# Side-chain replacements in a nanobody designed against LSm3

The target was the eukaryotic U6 snRNA-associated Sm-like protein LSm3. Its binding site lay mostly on β-strands and mixed hydrophobic side chains with charged ones.

Target sequence: MGDKSNGNQERGQIAQPLDLVRLSLDERIYVKMRGDRELRGVLHAYDQHMNMILGEVEEIATIVDLDSPNPDQVQKVSRNIDMMYVRGDGVILVSPPMKA

Starting nanobody (VHH): EVQLQASGGGFVQPGGSLRLSCAASGYLSPDYAVGWFRQAPGKEREFVSAIVRDDDDITYYADSVKGRFTISRDNSKNTVYLQMNSLRAEDTATYYCAPIGESGFSGYSGSYNYWGQGTQVTVSS

Computed backbone of the complex, before any changes:
């Protein structure tokens, strides 16, 4: 049994994934999803399960036709979404986008 | 496809309260998710609160409104409410509500038709 007197605000805030998410509030972030899907959007809200509310979202999905005789044929499909709820159980990676 | 209409704005003194309503026109699933946003003159649109149905209602708040605003829904009326207490001058804005898509189920794009006309909230002494 672990001693869990306060699990969310303990030390190491930057070293944990939720610390990076917290620091990215109201910033445009990148989210890699399971199933070859990528999101870029403004982080409006999140919770401890990495469920997130994103705004101004660009979603990019990678599609591969497994029956194609040309296995290098990969297609990326994008769409724009005003607001999206992202379930944390589908999130692989969250990072801030590189600013240029 | 759904359009949401915000209402219930008005003039109020600092420290006062207002309740905004977000009602849907047309067909709406009882499990739809709704977000509240606001925009003051000369400022960018700002997230305020959201309610998402995932078995139970899950609520989210911007830090600037936590502890003062409460989002809720009435499934019998297809209406989401934003109860605003302890209002401050910086809460003065036009308030909008909009549907929230879930990853893989969203059909919404960047269109003002999803935002509606909004409702004006003015907090002044």
């Amino acid at each position: 049994m672990g001693d869990k007197s306060n699990g969310n605000q303990e030390r190491g805030q930057i070293a944990q994934p939720l610390d990076l998410v917290r620091l990215s509030l109201d910033e445009r972030i990148y989210v890699k999803m399971r199933g070859d899907r990528e999101l870029r959007g403004v982080l409006h809200a999140y919770d401890q399960h990495m469920n997130m509310i994103l705004g101004e979202v660009e979603e990019i999905a990678t599609i591969v036709d497994l029956d194609s005789p040309n296995p290098d044929q990969v297609q990326k499909v994008s769409r724009n979404i005003d607001m999206m709820y992202v379930r944390g159980d589908g999130v692989i990676l969250v990072s801030p986008p590189m600013k240029a | 496809e759904v359009q949401l209409q915000a209402s219930g704005g008005g003039f109020v003194q600092p420290g006062g309260s207002l309740r905004l309503s977000c009602a849907a026109s047309g067909y709406l699933s009882p499990d739809y998710a709704v977000g509240w946003f606001r925009q003051a003159p000369g400022k960018e649109r700002e997230f305020v609160s959201a309610i998402v149905r995932d078995d139970d209602d899950i609520t989210y708040y911007a830090d600037s409104v936590k502890g003062r605003f409460t989002i809720s829904r009435d499934n019998s009326k297809n209406t989401v409410y934003l109860q605003m207490n302890s209002l401050r001058a910086e809460d003065t804005a036009t308030y909008y509500c909009a549907p929230i898509g879930e990853s893989g189920f969203s059909g919404y794009s960047g269109s003002y038709n999803y935002w509606g006309q909004g409702t004006q909230v003015t907090v002044s002494s």

Nothing was tested at the bench; all structures and effects on binding are model predictions. Numbering is sequential along each chain and follows no antibody scheme. Residues belong to the nanobody unless labelled as the target's.

In the starting design, framework F37 rested on target M83, F47 on target H44 and A45, and Y60 on a patch including target I53 and Y85. In CDR3, I100 lay against target M83, M84 and Y85, while G101 and S103 formed backbone hydrogen bonds with that strand. Each trial was built on the current lead and compared with it.

## CDR3 along the target strand

In trial 1, G101P/G104P/F105S/Y112I had a positive predicted effect and was carried forward. P101 kept the backbone hydrogen bond to target Y85 but lost that to target M83, as proline has no amide hydrogen. The other new residues made little contact. The prolines may have stiffened the loop, but no replacement was isolated.

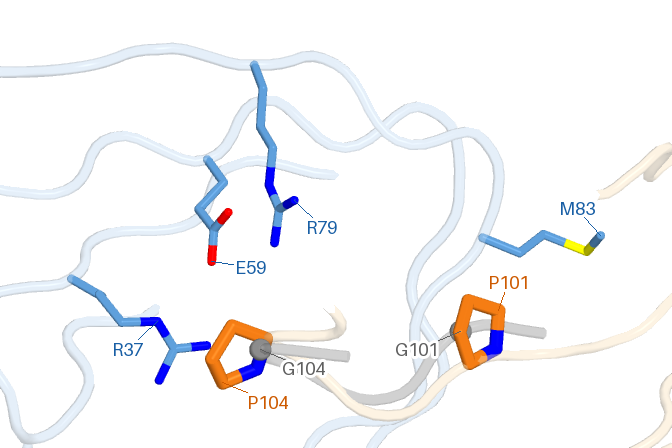
G101P and G104P near target R37, E59, R79 and M83, with old side chains gray, new ones orange and target residues blue. Here and below, any dashes link polar atoms that lie close in one sampled model; the description keeps to bonds found in a majority of the models.

Trial 2 made S103A alone, and predicted affinity rose. Alanine retained the backbone bond to target Y85 and extended its packing from target M84 to target M33 and V86, while S105 gained hydrogen bonds to target E59. A methyl group probably suited this hydrophobic recess better than a hydroxyl. The variant became the current lead.

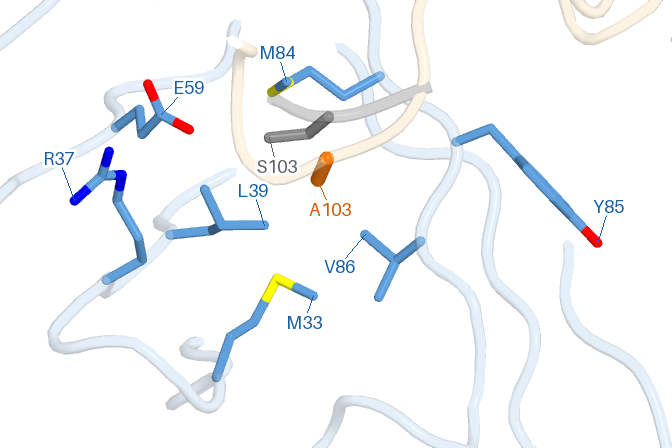
S103A among target M33, M84, Y85 and V86.

Trial 3, V52L/P104A/G107S, left predicted affinity about the same and was not kept. L52 met target Y85 as valine had, whereas A104 only grazed target R37, against which proline had packed. The nanobody shifted, and new contacts with target Y85 may have offset the losses.

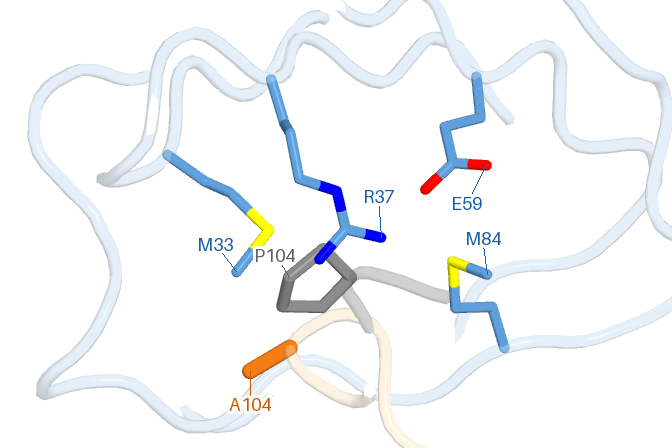
P104A beside target M33 and R37.

The calculation was likewise indifferent to V52F/I100M/E102V/S105R in trial 4, so the lead stood. F52 stayed on target Y85, V102 joined it there, and R105 gave up serine's hydrogen bonds to target E59 and R79. M100 kept all of isoleucine's partners, suggesting that a flexible hydrophobic chain also fitted.

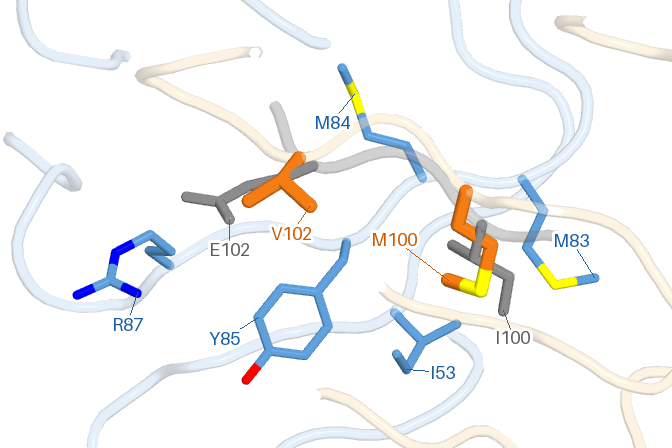
I100M and E102V with target I53, M83, M84, Y85 and R87.

In trial 5, Y108F was predicted to be roughly neutral and was set aside. Tyrosine had only brushed target R79, while phenylalanine settled against target A61, V77 and R79. The added packing brought no evident benefit.

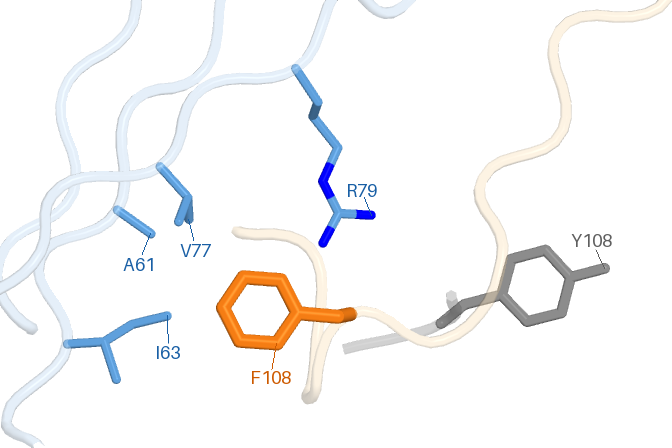
Y108F near target A61, I63, V77 and R79.

Trial 6, A98V/I100Y/S105K, was predicted to destabilize the complex severely. V98 pressed more closely on target M83, Y100 lost isoleucine's contact with target Y85, and K105 lost serine's hydrogen bonds. A rigid ring next to an enlarged residue 98 may have crowded the hydrophobic patch.

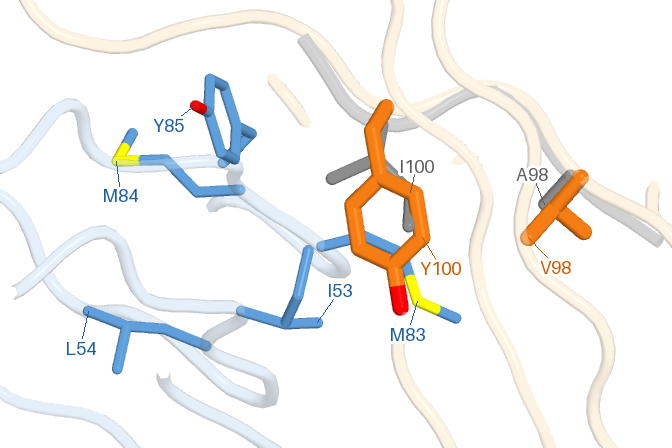
I100Y and A98V with target I53, M83, M84 and Y85.

## CDR3 and the charged rim

With S105R/G110R/S111D, the design in trial 7 was more likely to bind, by the model, and became the current lead. R105 traded serine's hydrogen bonds for a salt bridge to target D89, despite the nearby positive charge of target R34. Previously unengaged, position 111 now paired with target R79, while R110 only skimmed target I81. The backbones of P104 and G107 also gained hydrogen bonds to target R37. Complementary charges plausibly helped, although R105 had found no partner in trial 4, so its role seemed to depend on its neighbours.

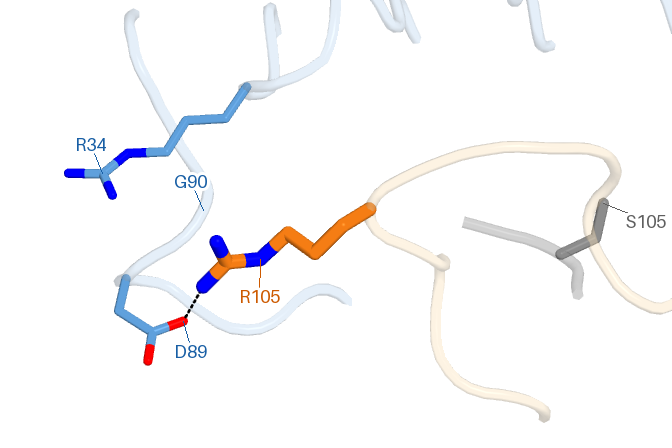
S105R near target R34, D89 and G90, with the old binder laid onto the new pose.

Trial 8 introduced P104S, and predicted affinity fell. Proline's packing and backbone bond with target R37 gave way to a glancing contact. The G107 bond to that arginine and the R105 salt bridge also disappeared. Proline probably supported this loop arrangement, which had not yet formed when alanine was tolerated in trial 3.

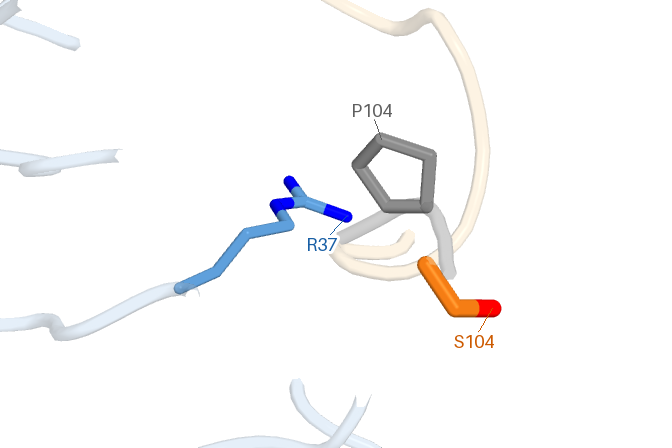
P104S beside target R37.

In trial 9, I100V/E102F/P104S/Y108M was disfavored by the calculation. The shorter V100 no longer reached target I53, F102 lost target R87, and M108 exchanged target I63 for target A61. S104 kept the backbone bond to target R37 without the packing. P104S, already unfavorable alone, may account for some of the decline.

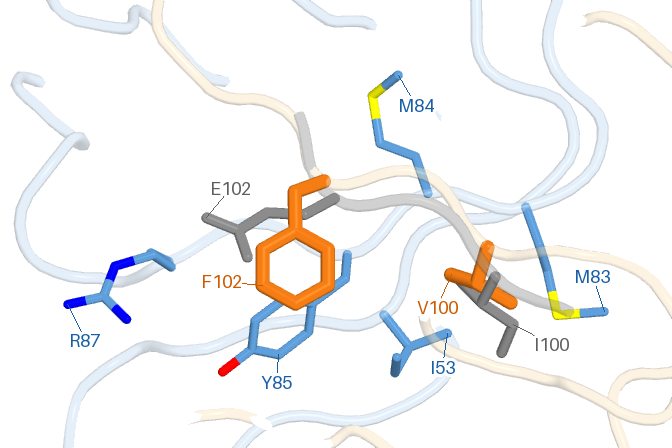
I100V and E102F with target I53, M83, Y85 and R87.

For P104G/Y108R/I112Y, in trial 10, the predicted effect was negative. The binding pose moved, G104 nearly let go of target R37, and Y112 made only faint contact with target I81. R108 lost tyrosine's packing against target I63 and R79. A looser loop and a positive charge near target R79 could both have contributed.

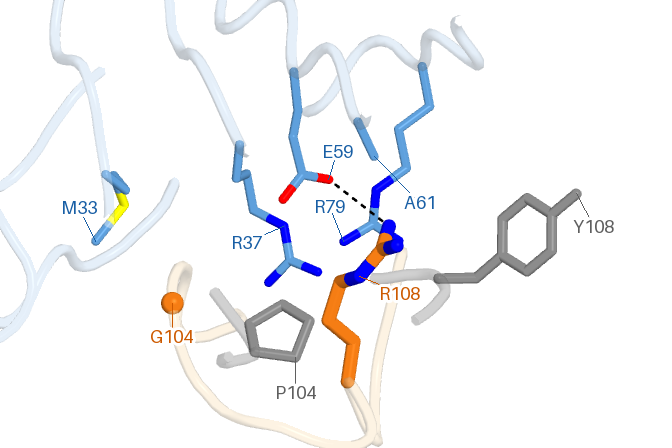
Y108R and P104G near target R37, E59 and R79, with the old binder superimposed on the new pose.

## The hydrophobic centre and its flanks

Trial 11 combined I100A/R110F/I112D, and predicted affinity fell sharply. Alanine retained target M83 but lost target I53, M84 and Y85. F110 found no lasting partner, and D112 placed a charge against the nonpolar target I81. An underfilled hydrophobic centre was a likely cause, though not an isolated one.

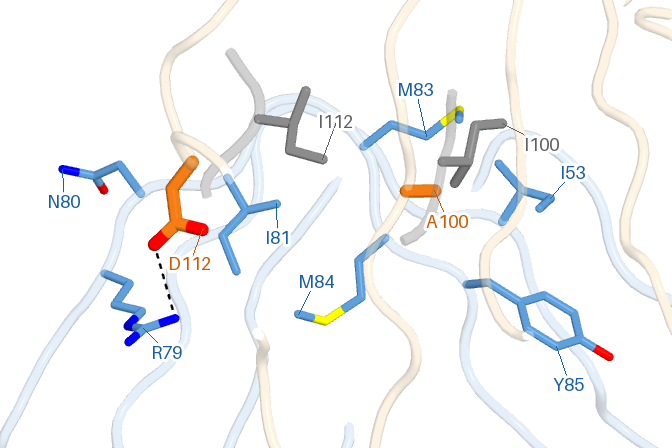
I100A and I112D with target I53, I81, M83, M84 and Y85.

Trial 12, A103T/R105F/Y108R, was predicted to destabilize the complex. T103 kept its backbone bond to target Y85 but touched target V86 in place of target M33. F105 replaced the salt bridge to target D89 with a backbone bond to target R79, and R108 lost tyrosine's contacts. Any of these changes could have mattered.

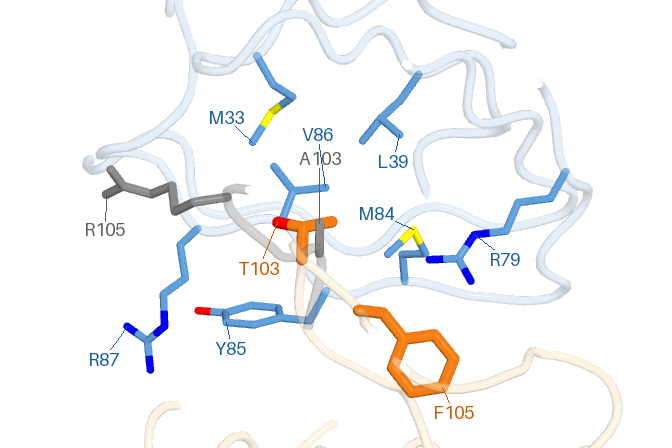
A103T and R105F with target M33, R79, M84, Y85 and V86.

In trial 13, I100N/E102K/A103L/D111R made the design far less likely to bind, by the model. No reliable placement of the nanobody emerged, so contacts could not explain the result. On chemical grounds, the set put a polar group on the hydrophobic patch, bulk in a small recess, and positive charges where target R87 and R79 had been neighbours.

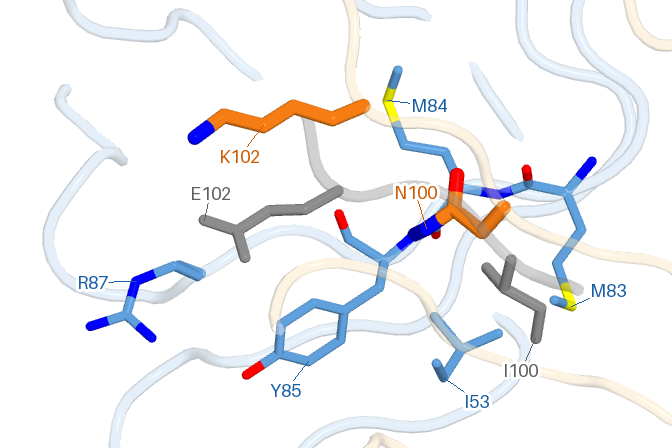
I100N and E102K with target I53, M83, M84, Y85 and R87.

N113L, in trial 14, had no appreciable predicted effect and was not retained. Leucine lost asparagine's hydrogen bond to the backbone of target D82, and W115 lost its contacts with target D82 and M83. D111 picked up a bond to the same backbone, perhaps compensating.

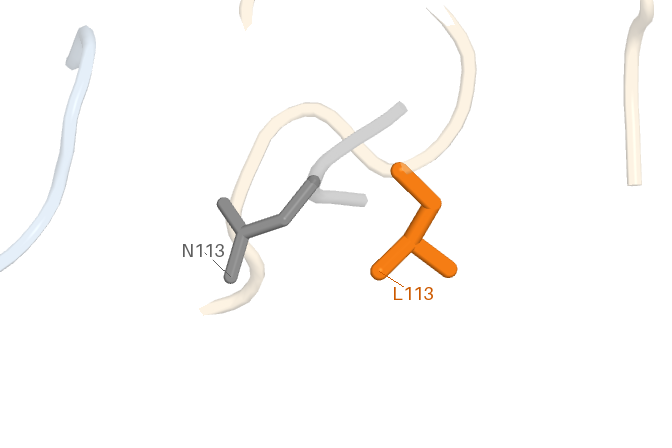
N113L, with the old binder laid onto the new pose.

Trial 15, I58L/I100P/Y108S, was strongly disfavored by the calculation. L58 in CDR2 remained marginal, while P100 and S108 lost their predecessors' packing. The nanobody shifted, P101 lost its backbone bond to target Y85, and E102 left target Y85 and R87. Consecutive prolines may have distorted the segment that paired with the strand.

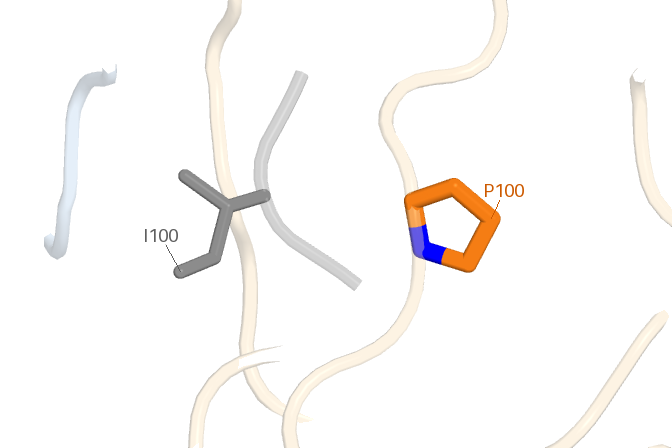
I100P, with the old binder superimposed on the new pose.

In trial 16, P101G/A103S/R105F had a large negative predicted effect. G101 regained the backbone bond to target M83, but S103 lost alanine's packing and its bond to target Y85. F105 lost the salt bridge to target D89, and the pose changed. The restored hydrogen bond apparently could not make up for these losses.

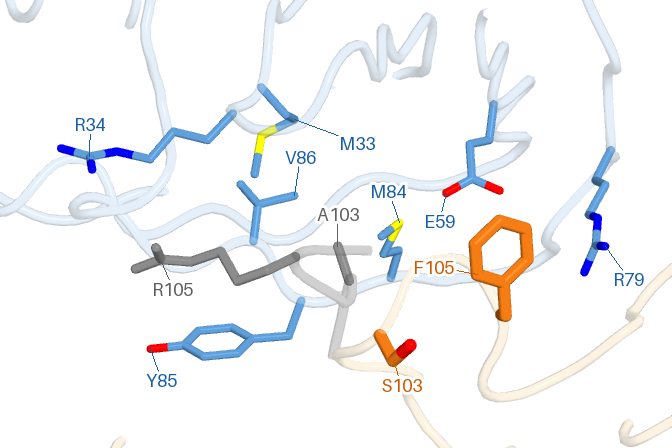
A103S and R105F near target M33, R34, R79, M84 and Y85.

## The interface as a whole

The best design was that of trial 7, which accumulated G101P/S103A/G104P/F105R/G110R/S111D/Y112I and was predicted to bind far better than the start, with a confidently modelled interface.

Final sequence: EVQLQASGGGFVQPGGSLRLSCAASGYLSPDYAVGWFRQAPGKEREFVSAIVRDDDDITYYADSVKGRFTISRDNSKNTVYLQMNSLRAEDTATYYCAPIPEAPRSGYSRDINYWGQGTQVTVSS

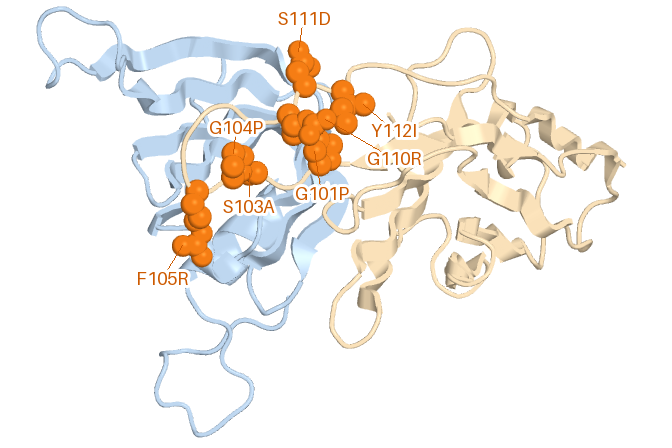
The final complex, with the target pale blue, the binder pale orange and side chains that differ from the start as orange spheres.

The predictions favored a CDR3 that paired its backbone with target Y85 through positions 101 and 103, alongside packing from the unvaried framework residues F37, F47 and Y60. Position 100 appeared to need a sizeable, non-aromatic hydrophobic side chain, isoleucine or methionine, spanning target I53, M83, M84 and Y85. Single replacements gave the clearest evidence, favoring alanine over serine at 103, against target M33 and M84, and proline over serine at 104, against target R37. At the rim, R105 and D111 were favored as part of a set and paired with target D89 and R79, while either tyrosine or phenylalanine served at 108.

The calculation disfavored designs with a smaller, polar, aromatic or proline residue at 100, a larger residue at 103, glycine at 104, phenylalanine at 105, or arginine at 108 or 111, although each was seen only alongside other replacements.